Designing a minibinder for a Salipaludibacillus RNA 2',3'-cyclic phosphodiesterase

The target was the RNA 2',3'-cyclic phosphodiesterase from Salipaludibacillus.

Target sequence: MSDFHSFIGIPLNQQINKVFSQLQSDYELEKYYKKIVDKHDFHLTLLYLGGWDAQNRVKLWERLNKRVNAYPTVSLRFQQLDFFGKPKQPGVFYVKAAENPHLSNLHTIFQEEAAALNFPLEKRSFKPHVTLAKRWKVTTSNKPKHWEFPMEMNDVFVTADTVCLYRVHPHKQSMYERLSTINLSE

Starting binder: MIDEEIDKMSAQELLDYMEKFDYKSLNPELYTTAQIKIEQGLEDDEEMLSKLRFFIKNKLLKR

Predicted complex (target, then binder):
Amino acid sequence: MSDFHSFIGIPLNQQINKVFSQLQSDYELEKYYKKIVDKHDFHLTLLYLGGWDAQNRVKLWERLNKRVNAYPTVSLRFQQLDFFGKPKQPGVFYVKAAENPHLSNLHTIFQEEAAALNFPLEKRSFKPHVTLAKRWKVTTSNKPKHWEFPMEMNDVFVTADTVCLYRVHPHKQSMYERLSTINLSE
Amino acid sequence: MIDEEIDKMSAQELLDYMEKFDYKSLNPELYTTAQIKIEQGLEDDEEMLSKLRFFIKNKLLKR
Repeated sequence: MSDFHSFIGIPLNQQINKVFSQLQSDYELEKYYKKIVDKHDFHLTLLYLGGWDAQNRVKLWERLNKRVNAYPTVSLRFQQLDFFGKPKQPGVFYVKAAENPHLSNLHTIFQEEAAALNFPLEKRSFKPHVTLAKRWKVTTSNKPKHWEFPMEMNDVFVTADTVCLYRVHPHKQSMYERLSTINLSE
Repeated sequence: MIDEEIDKMSAQELLDYMEKFDYKSLNPELYTTAQIKIEQGLEDDEEMLSKLRFFIKNKLLKR
């Protein structure tokens, strides 16, 4: 039986949330998208667990606490906006995280520990990002011509010092509840 | 045929269809899973698409 949906991700901070909220306003994303990500919900997903049962989720989190508590903090860099979906009606508008070997390795560690508990893994490449808006409005025409993806943004740097286990509340405005955290090491 | 139209829909179009006909409350697990996979850039996930299409086609047959 499935349980509530959960995922493991990196939360941002209040200062960066303001920057990303300003990007949502600057690009007028509410005109084009059904869902604008709440300012309290910005995050970078490392591993989506879906409705994986509570017993396995607890075991995974325990294993991750042991393996990751000495893992160094990760310096994230955001410099581009990009999309998933149809080029003329992009279903997801996001901030792209620059390539970072320490971030990629952290993702790999989480996949390894989940696989050790028989979690079915995604084989497609890791695409670290922070979603700003999703679900293109059916009644809206094509994207503005000046949205020439990838688009540049002012560099934003974030020191990721925590990893969170999140619960998904699909019907709330602020959809993601932080259940537990692991502190990374300096 | 309606079945053929459903097979041509993207993941987001299938979710829009579930919303329009109020099917989301009938299978919130599938709806939530699909929404999150789209957000992760996995809108072409074959298992997800198959489940969405199967669910919608079954509702159309029972109408």

All structures and outcomes here were computed, by predicting each complex and scoring its interface, and none was measured.

Round 1 combined E29H, Y31K and E39D. The binder's Glu29 had hydrogen-bonded to target His5 and its Tyr31 to Arg135, while its Glu39 bonded to His129, Thr131 and Tyr176 and formed a salt bridge with Lys134. The trio was predicted to impair binding severely. No reliable pose emerged, so the blame could not be divided.

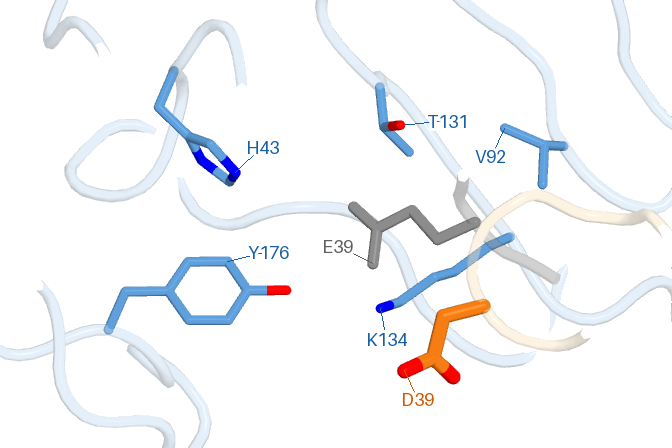
E39D near target His43, Val92, Thr131, Lys134 and Tyr176, with the old side chain gray, the new one orange and target residues blue. The close-ups each come from a single predicted structure, whose polar contacts are dashed; a bond that most other predictions lack is treated as absent in the text.

Round 2 tried D16E on the starting design, whose Asp16 formed salt bridges with target Lys34 and Arg135 and rested against Val138. The variant was far inferior by the score. It could not be placed with confidence; perhaps the extra methylene fitted poorly between the two basic partners.

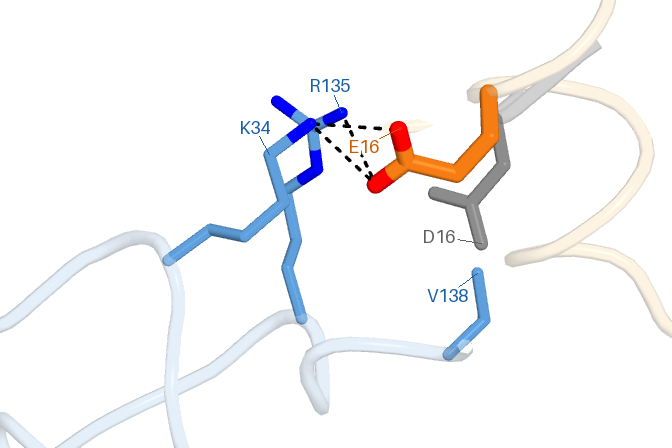
D16E beside target Lys34, Arg135 and Val138.

Round 3 made I36F in the binder's third helix, where isoleucine lay against target Tyr48 and Val168. This substitution was predicted to improve binding, and the variant became the current lead. Phe36 kept the Tyr48 contact, and its broad ring probably suited that aromatic neighbor better.

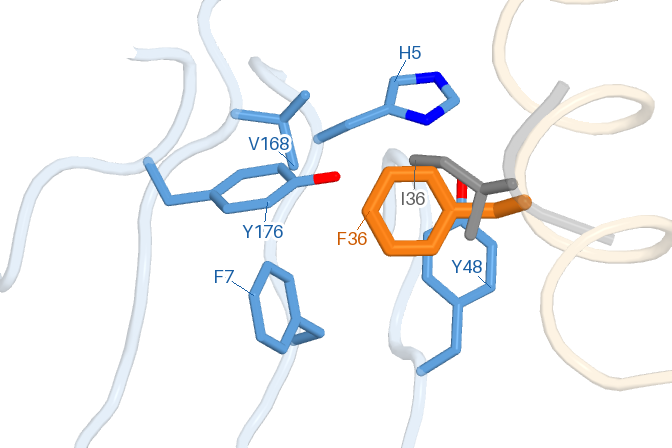
I36F among target His5, Phe7, Tyr48, Val168 and Tyr176.

Round 4 brought Q12E to the second helix, where glutamine only grazed target Gly91, Arg135 and Trp136. It was expected to help and was carried forward. Glu12 formed a salt bridge with target Arg135, apparently outweighing the loss of binder Tyr31's hydrogen bond to that arginine.

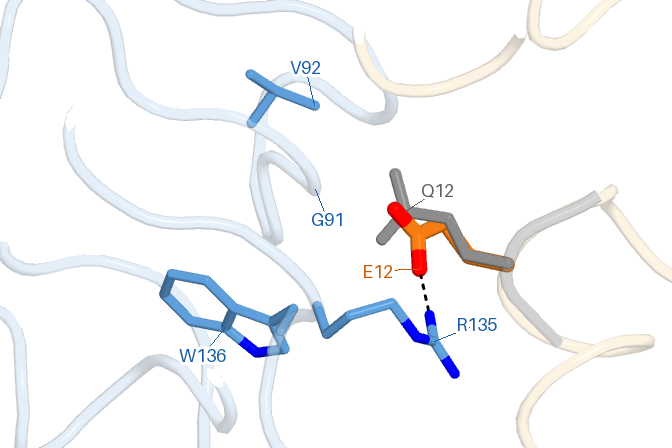
Q12E near target Gly91, Val92, Arg135 and Trp136.

Round 5 tested K37N, replacing a third-helix lysine that just brushed target Glu122. By the score, it was far inferior to the current lead. Asn37 found no lasting contact, and binder Glu29 lost its hydrogen bond to target His5. The lysine may have offered useful charge or supported the helix, which asparagine does poorly.

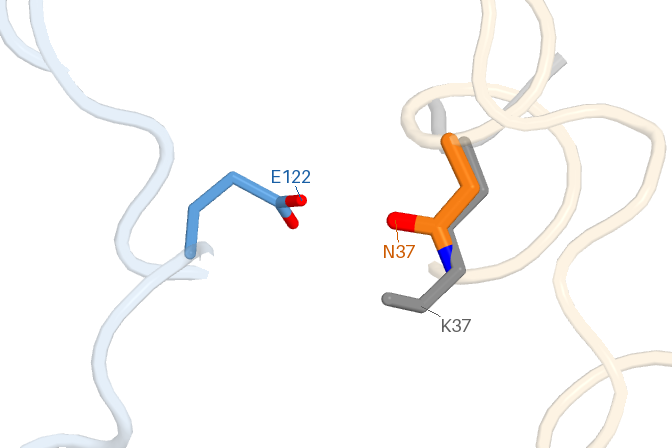
K37N beside target Glu122.

Round 6 applied F36I, removing the ring that lay against target Tyr48. The reversal was expected to hurt, so Phe36 stayed. Isoleucine still reached Tyr48, suggesting that the size and shape of the contact mattered.

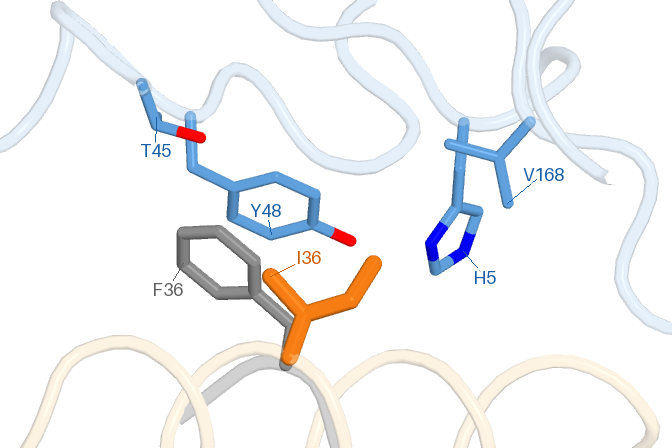
F36I among target His5, Thr45, Tyr48 and Val168.

Round 7 made E39T in the third helix, where glutamate hydrogen-bonded to target His129 and Thr131 and paired with Lys134. Binding was predicted to be greatly impaired. Threonine kept the backbone bond to His129 and touched Lys134, but lost the Thr131 bond and the salt bridge, presumably lacking both reach and charge.

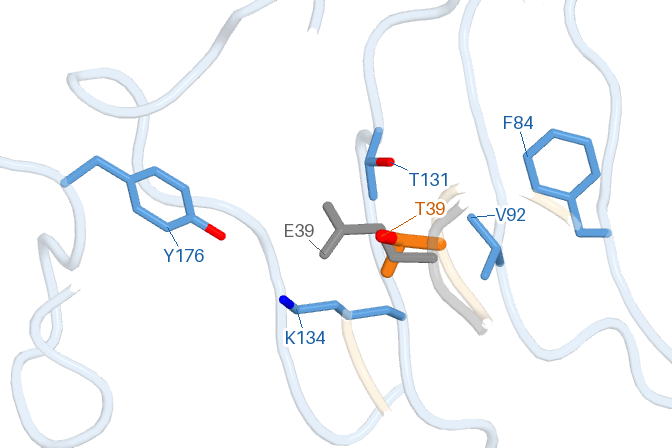
E39T among target Phe84, Val92, Thr131, Lys134 and Tyr176.

Round 8 joined L15D, D16Y and T33H. The binder's Leu15 had leaned on target Arg135, its Asp16 had bridged Lys34 and Arg135, and its Thr33 had skimmed His5. Together they were expected to hurt badly. Asp15 gained a salt bridge to Arg135, but Tyr16 kept only its contact with target Val138, and His33 remained peripheral. Binder Glu12 also lost its bridge and Glu29 its hydrogen bond, so the polar losses plausibly outweighed the gains.

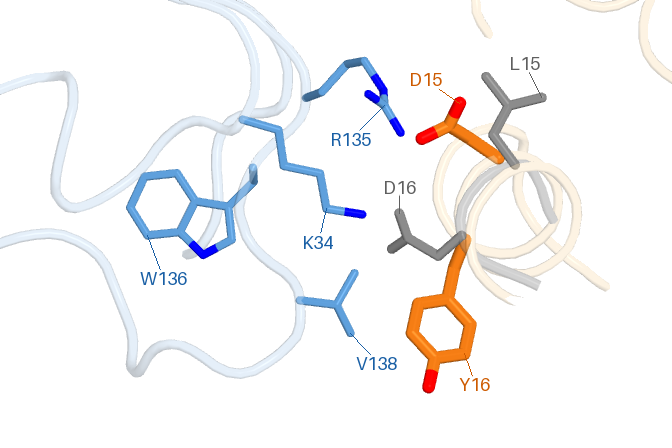
D16Y and L15D near target Lys34, Arg135, Trp136 and Val138.

Round 9 repeated D16E, now alongside Glu12 and Phe36, with Asp16 still engaging target Lys34, Arg135 and Val138. The result was inferior by the score. Glu16 kept all those partners, but binder Glu12 and Leu15 lost hold of Arg135 while Tyr31 regained it. The longer side chain seemingly disturbed the arrangement around the arginine.

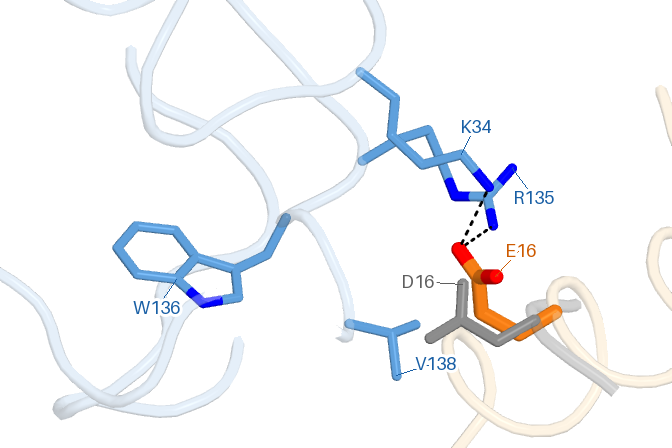
D16E beside target Lys34, Arg135, Trp136 and Val138.

Round 10 combined S10D, P28L and E43D. In the binder's loops, Ser10 had grazed target Lys86 and Glu43 had hydrogen-bonded to the backbone of target Gly85; Pro28, in the third helix, had no stable partner. The set was predicted to improve binding, and all three substitutions entered the current lead. Asp10 formed a salt bridge with Lys86, Leu28 settled against target Pro170, and Asp43 scarcely reached Gly85. Either new contact could explain the gain, but neither was tested alone.

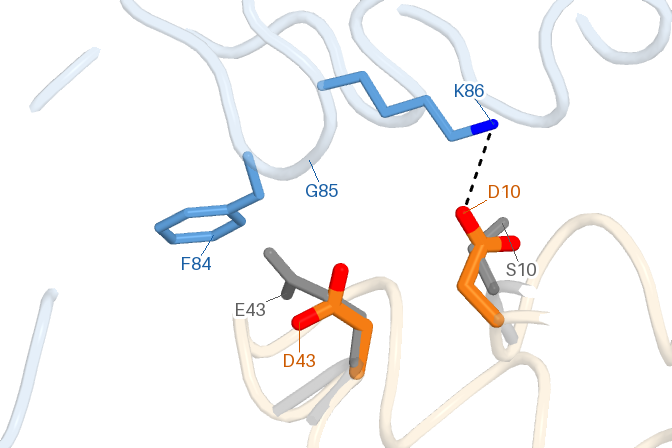
E43D and S10D near target Phe84, Gly85 and Lys86.

Round 11 tried F21Y, Q35V and L42Q. The binder's Phe21 had no regular contact, its Gln35 lay against target Arg135, and its Leu42 against Glu122 and Arg124. Predicted binding was essentially unchanged, and the current lead stood. Tyr21 stayed unengaged, Val35 touched target Lys134 and Arg135, and Gln42 kept only Arg124, so small gains and losses may have cancelled.

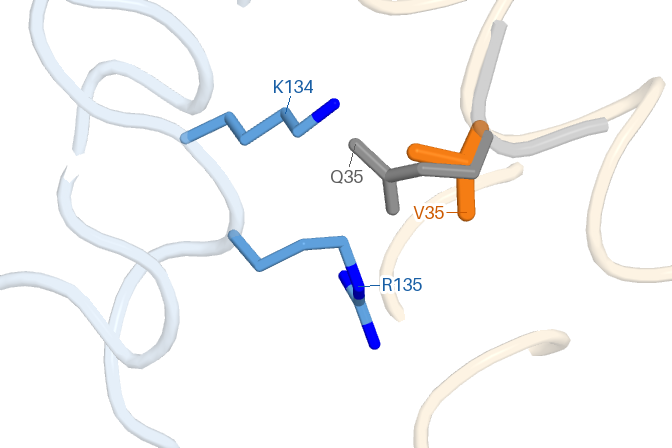
Q35V beside target Lys134 and Arg135.

Round 12 introduced L15K, K37R and E39M. The binder's Leu15 had rested on target Arg135, its Lys37 had brushed Glu122, and its Glu39 had held His129, Thr131 and Lys134. This design proved far inferior by the score. With no trustworthy pose, one can only suspect the cost of removing an acid and adding positive charge against a basic surface.

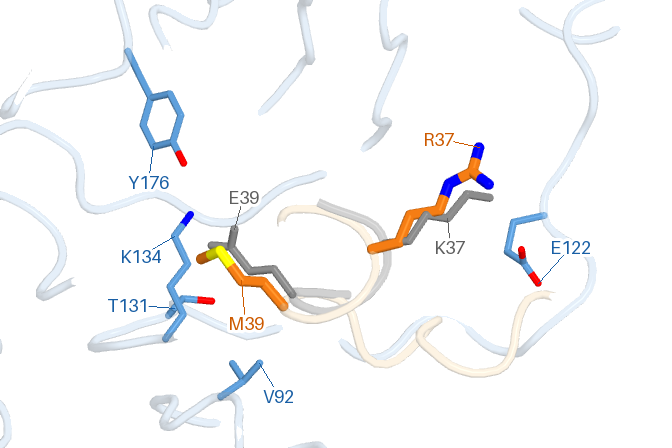
E39M and K37R laid onto the earlier design's pose, near target Val92, Glu122, Thr131, Lys134 and Tyr176.

Round 13 made L15W, E39R and G41L. Binder Leu15 and Glu39 had those same partners, and its loop residue Gly41 lightly touched target Phe84. The substitutions were predicted to impair binding heavily. Again the placement was uncertain. Arg39 might have been repelled by target Lys134, though added bulk at the other positions could also have interfered.

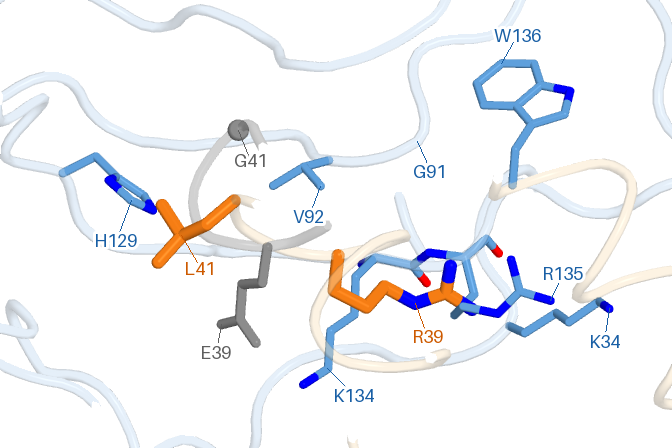
E39R and G41L laid onto the earlier design's pose, near target residues including Lys34, His129, Lys134 and Arg135.

Round 14 tested S25D, at a loop serine with no persistent target contact. It was expected to make little difference and was not kept. Asp25 also lacked a partner, which probably left its charge with little to do.

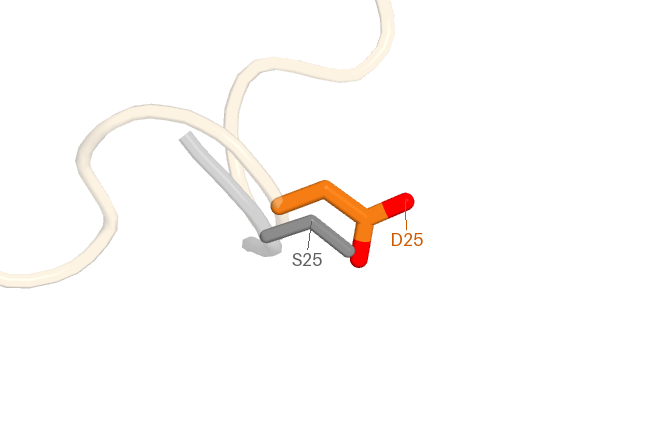
S25D, with no target residue close enough to draw.

Round 15 took Q35V alone, replacing the third-helix glutamine that lay against target Arg135. It was expected to hurt considerably. The binder shifted, Val35 made no steady contact, and binder Leu28 and Glu29 lost their respective packing with target Pro170 and hydrogen bond to His5. Valine had been tolerated in round 11, so its effect apparently depended on the accompanying substitutions, in a way the contacts did not explain.

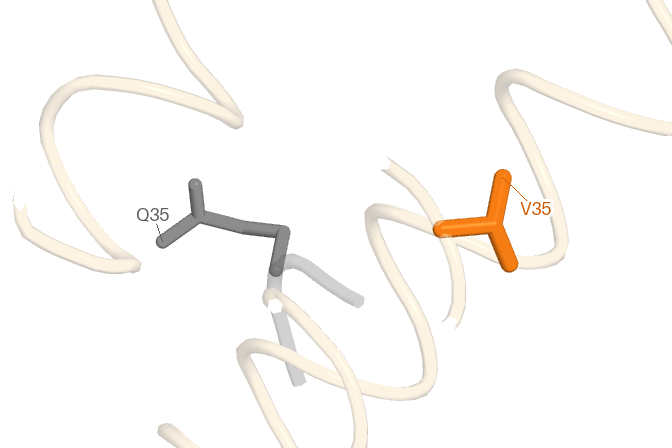
Q35V with the old binder laid onto the new pose and no target residue close enough to draw.

Round 16 made K51A at a fourth-helix lysine that did not engage the target. The variant was level with the current lead by the score and was set aside. Alanine was equally uninvolved, as would fit a position outside the interface.

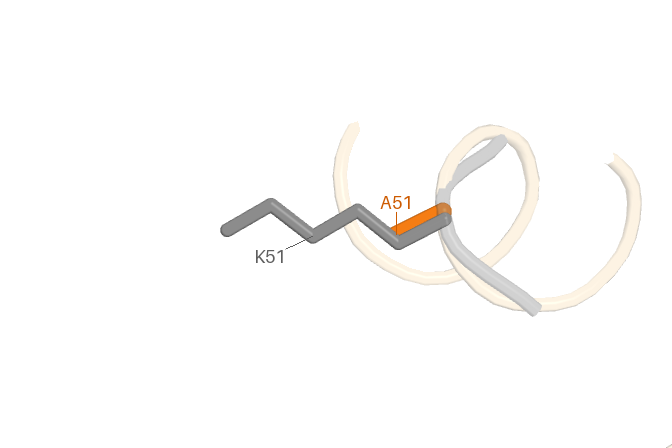
K51A, with no target residue near enough to show.

The best design overall came from round 10. It carried S10D, Q12E, P28L, I36F and E43D, had a confidently predicted interface, and was far superior to the start by the score.

Final binder: MIDEEIDKMDAEELLDYMEKFDYKSLNLELYTTAQFKIEQGLDDDEEMLSKLRFFIKNKLLKR

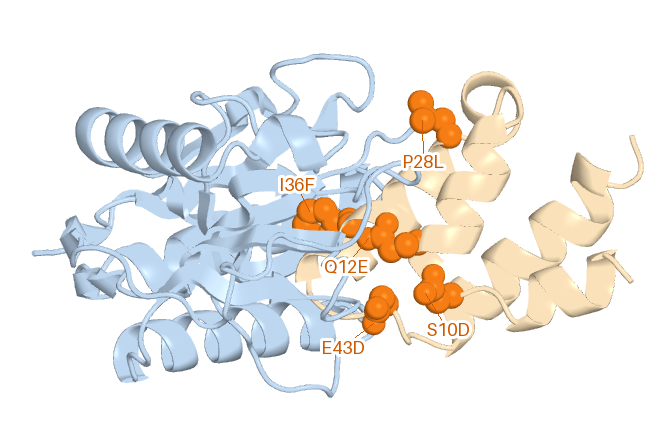
The final complex, with the target pale blue, the binder pale orange and side chains that differ from the start as orange spheres.

The predictions favored a binder that met this target's basic residues with well-placed acids: Asp10 and Glu13 for target Lys86, Glu12 for Arg135, Asp16 and Glu19 for both Lys34 and Arg135, and Asp44 for Arg124. Length mattered alongside charge. Binder position 16 preferred aspartate to glutamate, whereas position 39 did best with glutamate reaching target Thr131 and Lys134. Every design that replaced Glu39 fared far worse, although only threonine was tested alone.

For packing, the predictions favored an aromatic ring at binder position 36, which in the final model met target Phe7, Thr45 and Tyr48, and possibly leucine at 28 against target Pro170. They supported keeping the binder's Lys37 and Gln35 and, less directly, its Leu15 and Glu29. The things to avoid were removing or resizing the key acids and, probably, facing the basic patch with positive charge, while substitutions at the unengaged binder positions 25 and 51 offered no predicted gain.